Sequence variants of a minibinder against a YCII-related protein

The target was a YCII-related domain-containing protein from Bacillota.

Target sequence: MLYVAFLPIVNQELNAQVRPAHLSYINDLYKQGKVVMAGPFTDKLGGLVIYKADSLEEARKLAEADPVVVEGARTLELREWSPLEFPLS

Starting binder: SLEAIAAEMQELTNAVFRVVAARRIRYLDLLESGSASPEEIERAKRRAERARGRFRRSVDILARLARSGGPGSEELLAEMRAVKAANP

Every structure and every outcome here came from computational prediction, and none was measured.

Let's begin with L to E at binder position 28. Relative to the starting design, this made the predicted interaction weaker. L28, on the binder's first helix, had rested against the target's K61. You might expect glutamate to pair with that lysine, but the variant could not be placed reliably. Perhaps the nonpolar stem of K61 mattered more here than its charge.

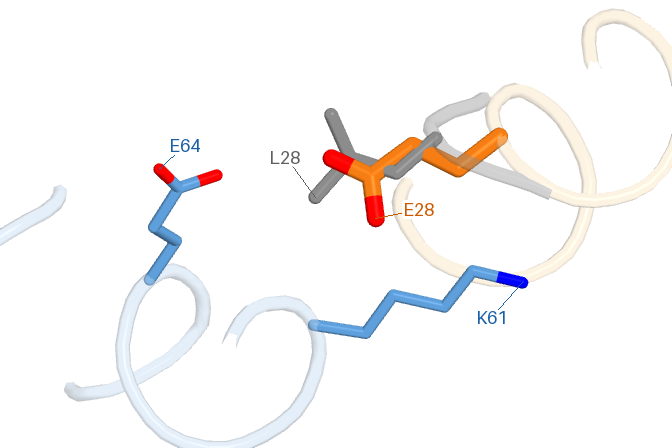
L to E at position 28 near target K61 and E64, with the old side chain gray, the new one orange and target residues blue. Throughout, dashed lines are the polar contacts of just the one model drawn; the text counts only contacts that most of the models share.

Applied to the starting binder, R to M at position 56 was predicted to be very detrimental to binding. R56, on the second helix, had lain against the target's E71 and formed a salt bridge with it. Methionine is long but uncharged, so losing that bridge may explain why no dependable complex emerged.

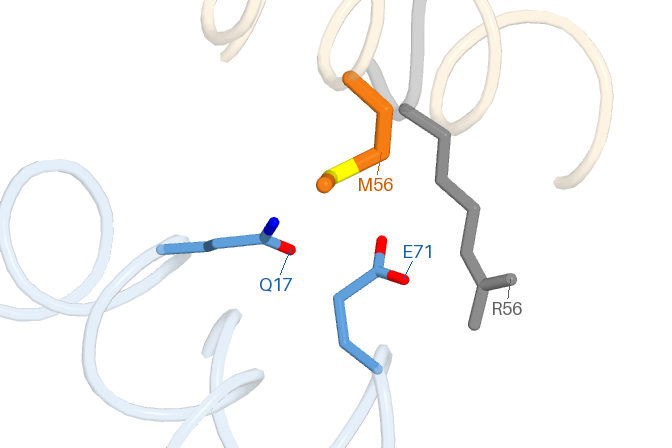
R to M at position 56, with target Q17 and E71.

The predicted outcome for A to L at position 21 together with D to G at position 29 was a large loss against the start. The binder's A21 had touched target Y25, and its D29 had formed a salt bridge with target K61. The binding arrangement became uncertain, and this design alone could not separate the two mutations.

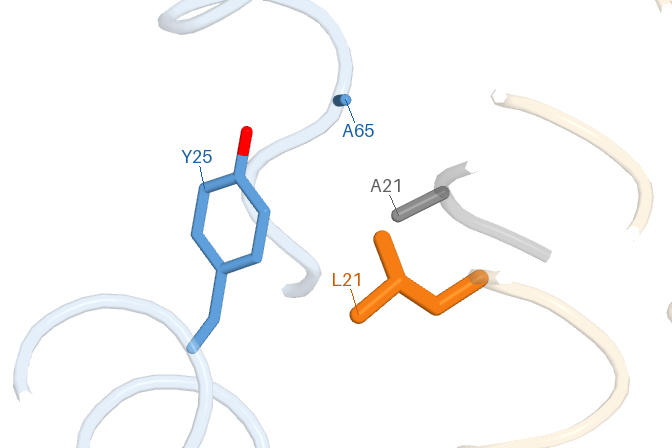
A to L at position 21 in the double mutant, with target Y25 and A65.

The binder with only A to L at position 21 was a much weaker predicted hit than the start, again with no clear placement. So this mutation did damage even with binder D29 intact. Alanine probably fitted against the ring of target Y25 in a space too tight for leucine.

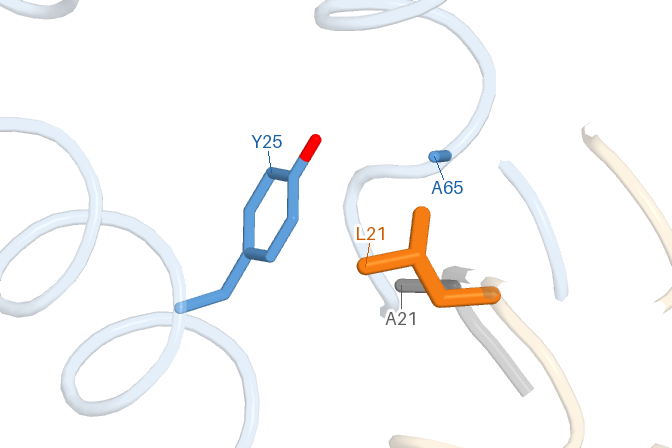
A to L at position 21 alone, with target Y25 and A65.

Relative to the start, F to I at position 17 made the modelled interaction much weaker. The phenylalanine had lain across target D66, P67 and V70. Isoleucine's contacts could not be established, but it is shorter and branches near the backbone, so it may have lacked the reach for this surface.

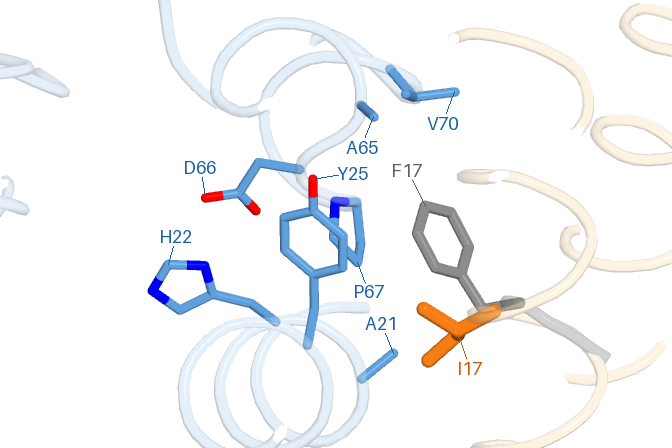
F to I at position 17, laid onto the earlier design's pose, with target residues including D66, P67 and V70.

Next, R to G at position 52 was predicted to harm binding severely. The arginine had touched target V70 and E71, hydrogen bonding to the backbone of the former and forming a salt bridge with the latter. Glycine removes that side chain and tends to loosen helices, and either effect could explain the unresolved complex.

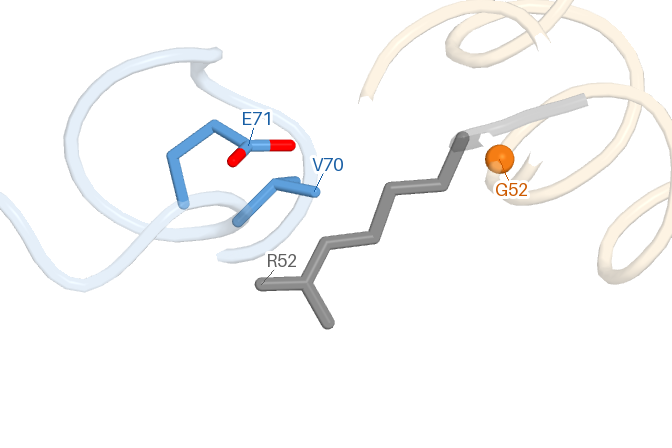
R to G at position 52, with target V70 and E71.

For L to I at position 28, the computed outcome was a loss against the start. Leucine's contact with target K61 gave way to an interface too uncertain to read. Since the two side chains share their size and nonpolar character, shape seemed to matter here too.

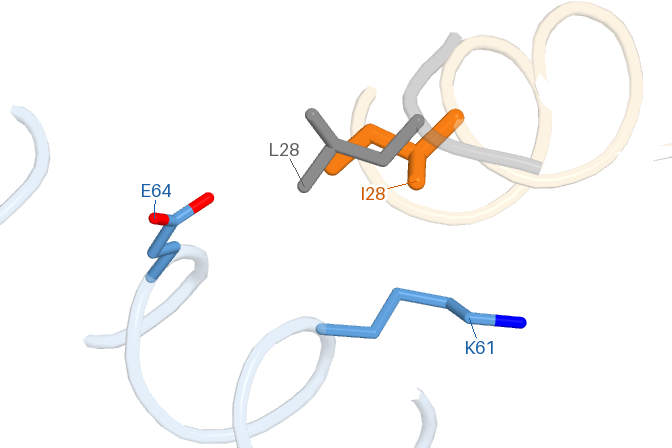
L to I at position 28, with target K61 and E64.

A design with L to R at position 28 and F to Y at position 55 was a much weaker predicted hit than the start, and its placement was unreliable. Binder L28 had met target K61, while F55 had sat against target V18, A21 and E71. Arginine might have repelled the lysine, and tyrosine's hydroxyl might have crowded its neighbours, but neither effect was isolated.

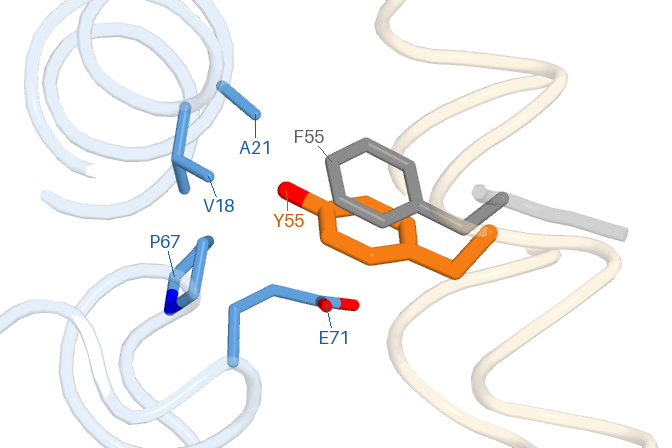
F to Y at position 55, with target V18, A21, P67 and E71.

Relative to the start, F to Q at position 17 with R to L at position 24 made the predicted interaction much stronger. Binder Q17 kept phenylalanine's contact with target P67 and exchanged target D66 and V70 for A21. Binder L24 gave up arginine's salt bridge with target E64 but stayed against A65, a plausible partner for a nonpolar side chain. The binder's F55 also picked up target P67. Neither mutation could be credited alone, and both went forward in the best design so far.

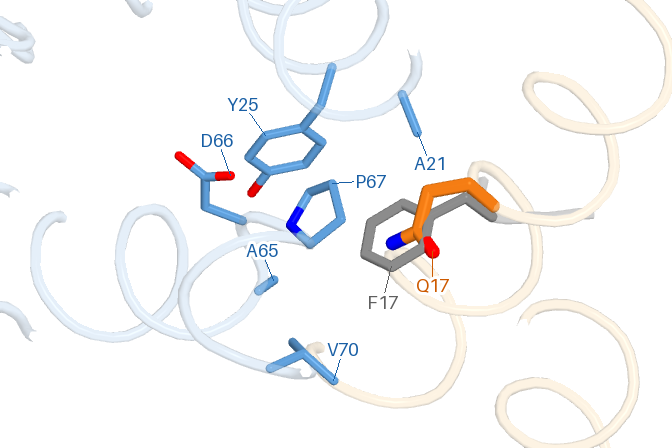
F to Q at position 17, with target residues including A21, D66, P67 and V70.

Applied to this new binder, F to L at position 55 was predicted to be highly detrimental. The ring had spanned target V18, A21, P67 and E71, whereas leucine yielded no trustworthy arrangement. A smaller, nonaromatic side chain probably could not cover that patch.

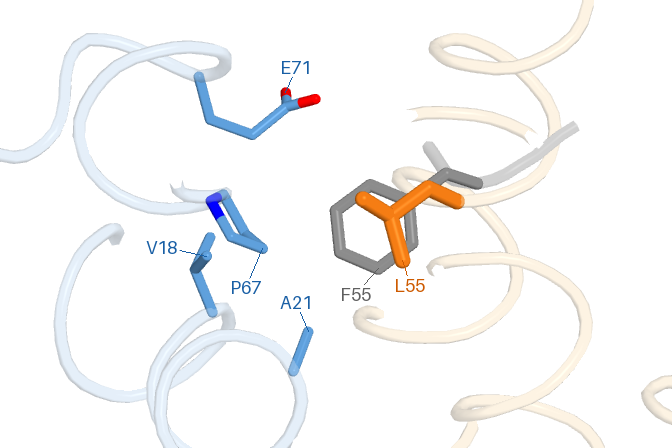
F to L at position 55, with target V18, A21, P67 and E71.

Then L to E at position 28 returned, and against the best design so far its predicted outcome was a large loss. Replacing the leucine beside target K61 again left the complex ill defined, suggesting that the preference for nonpolar contact held in both backgrounds.

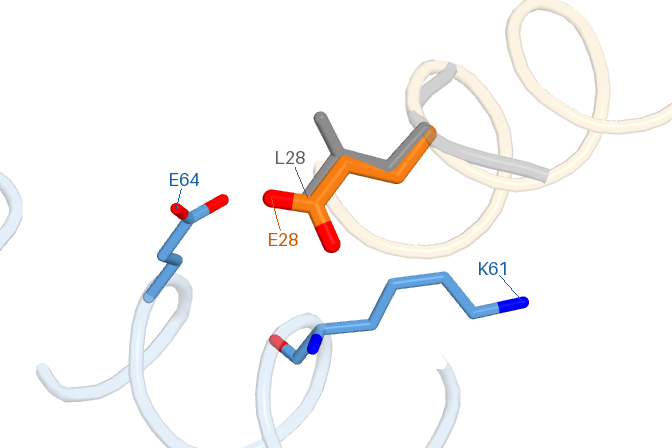
L to E at position 28, laid onto the earlier design's pose, with target K61 and E64.

The binder with N to S at position 14 was a far weaker predicted hit than the best design so far. Asparagine had touched target S24, and serine's contacts could not be assigned. Both are polar, so serine may simply have been too short.

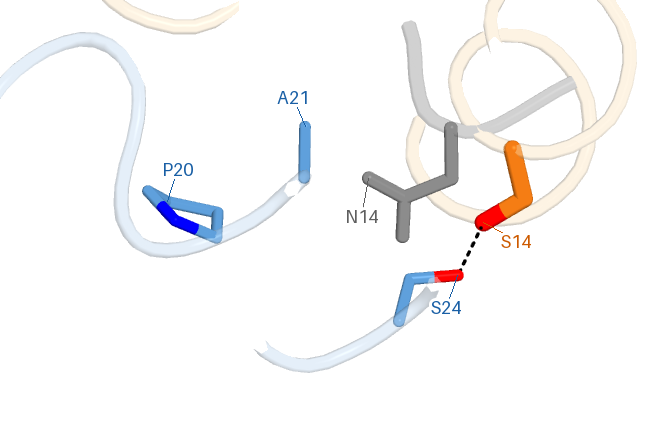
N to S at position 14, with target P20, A21 and S24.

Relative to the best design so far, Q to Y at position 17 made the modelled interaction stronger. Tyrosine lost glutamine's contact with target A21, kept P67 and added a hydrogen bond to the backbone of target A65, while binder F55 let go of P67. A ring with a polar tip probably suited a site offering both a proline surface and accessible backbone. This mutation was carried forward.

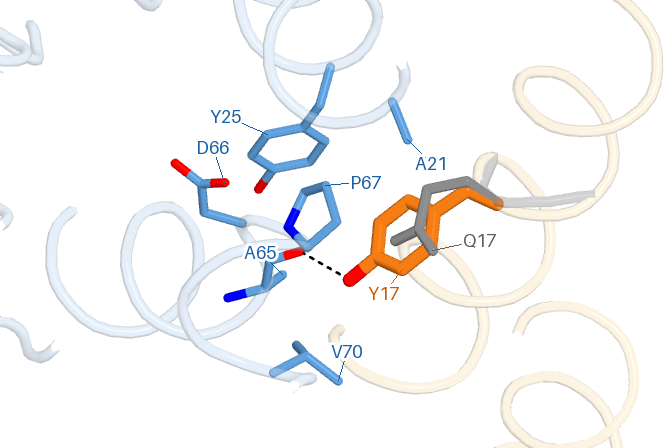
Q to Y at position 17, with target residues including A21, A65 and P67.

Applied to that binder, F to Y at position 55 with A to H at position 63 was predicted to be detrimental. Tyrosine kept target A21 and E71 but lost V18, and binder Y17 gained contact with target A21. Position 63 only grazed target Q17, before and after. The contacts pointed toward position 55, though the pair left the cause unsettled.

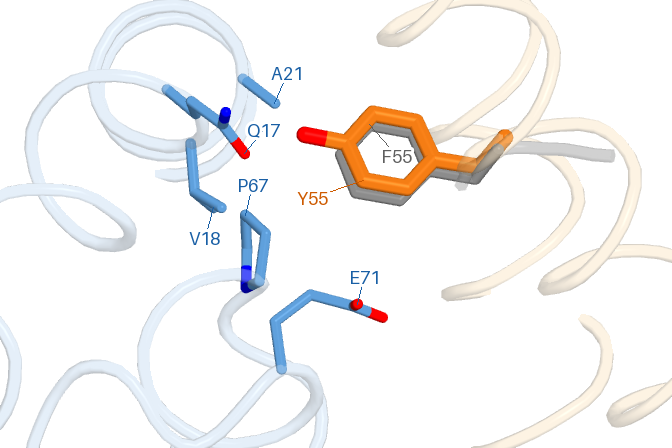
F to Y at position 55, with target Q17, V18, A21, P67 and E71.

The computed outcome for V to L at position 59, against the best design so far, was a gain. Leucine retained valine's contact with target Q17 and added a backbone hydrogen bond to it, although binder F55 lost touch with target V18. Leucine's longer reach and greater ease in a helix may have improved the fit, and it was kept.

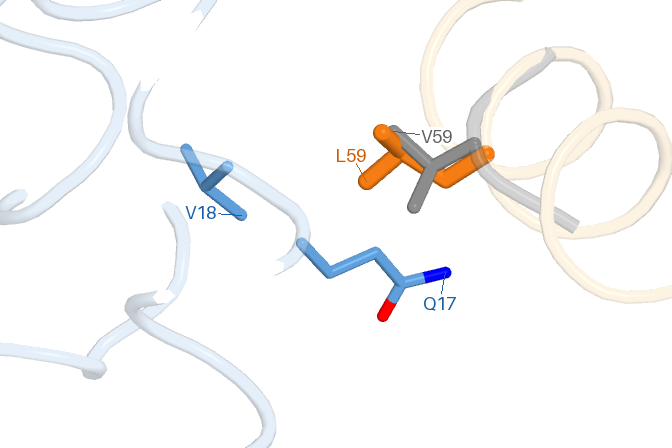
V to L at position 59, with target Q17 and V18.

The binder with R to Y at position 52 was a weaker predicted hit than the best design so far. Tyrosine lay against target V70 and E71, but the hydrogen bond to the V70 backbone disappeared, and the salt bridge with E71 became a hydrogen bond. Binder R56 regained a salt bridge with E71, apparently without making up the difference.

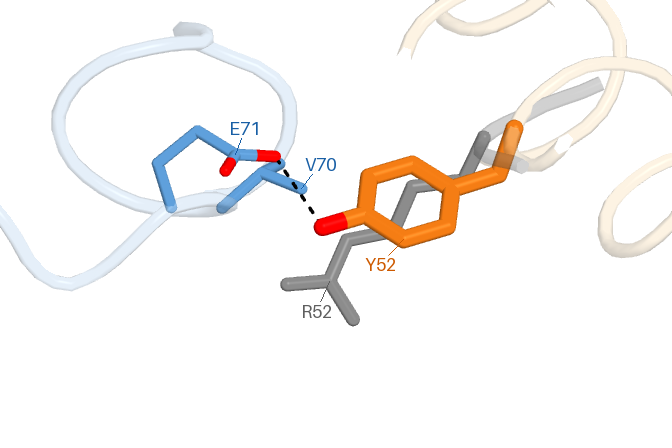
R to Y at position 52, with target V70 and E71.

So the best design overall carried F to Y at position 17, R to L at position 24 and V to L at position 59. Its interface was modelled with confidence, and it was predicted to bind far better than the start.

Its sequence was: SLEAIAAEMQELTNAVYRVVAARLIRYLDLLESGSASPEEIERAKRRAERARGRFRRSLDILARLARSGGPGSEELLAEMRAVKAANP

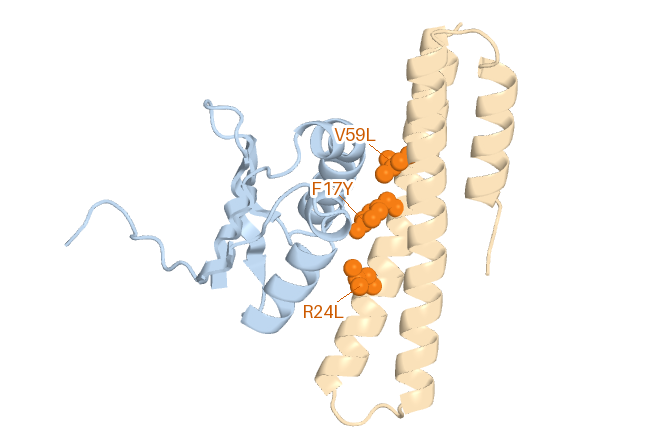
The whole final complex, with the target pale blue, the binder pale orange and side chains that differ from the start as orange spheres.

What, then, did this target want from a binder? On the first helix, the predictions favored tyrosine at position 17, meeting target P67 and the backbone of A65. They favored asparagine at 14 against target S24, a small alanine at 21 against target Y25, and leucine at 28 along target K61. Leucine at 24, beside target A65, was part of the best design but was never tested alone.

On the second helix, they favored arginine at 52 for target V70 and E71, phenylalanine at 55 over target A21 and E71, and leucine at 59 against target Q17. Arginine at 56 was preferred to methionine, although its salt bridge with target E71 came and went.

The predictions argued against adding bulk at 21, shrinking 14 or 55, placing isoleucine at 17 or 28, introducing charge at 28, and removing it at 52 or 56. Tyrosine at 55 also fared poorly, though always alongside another mutation.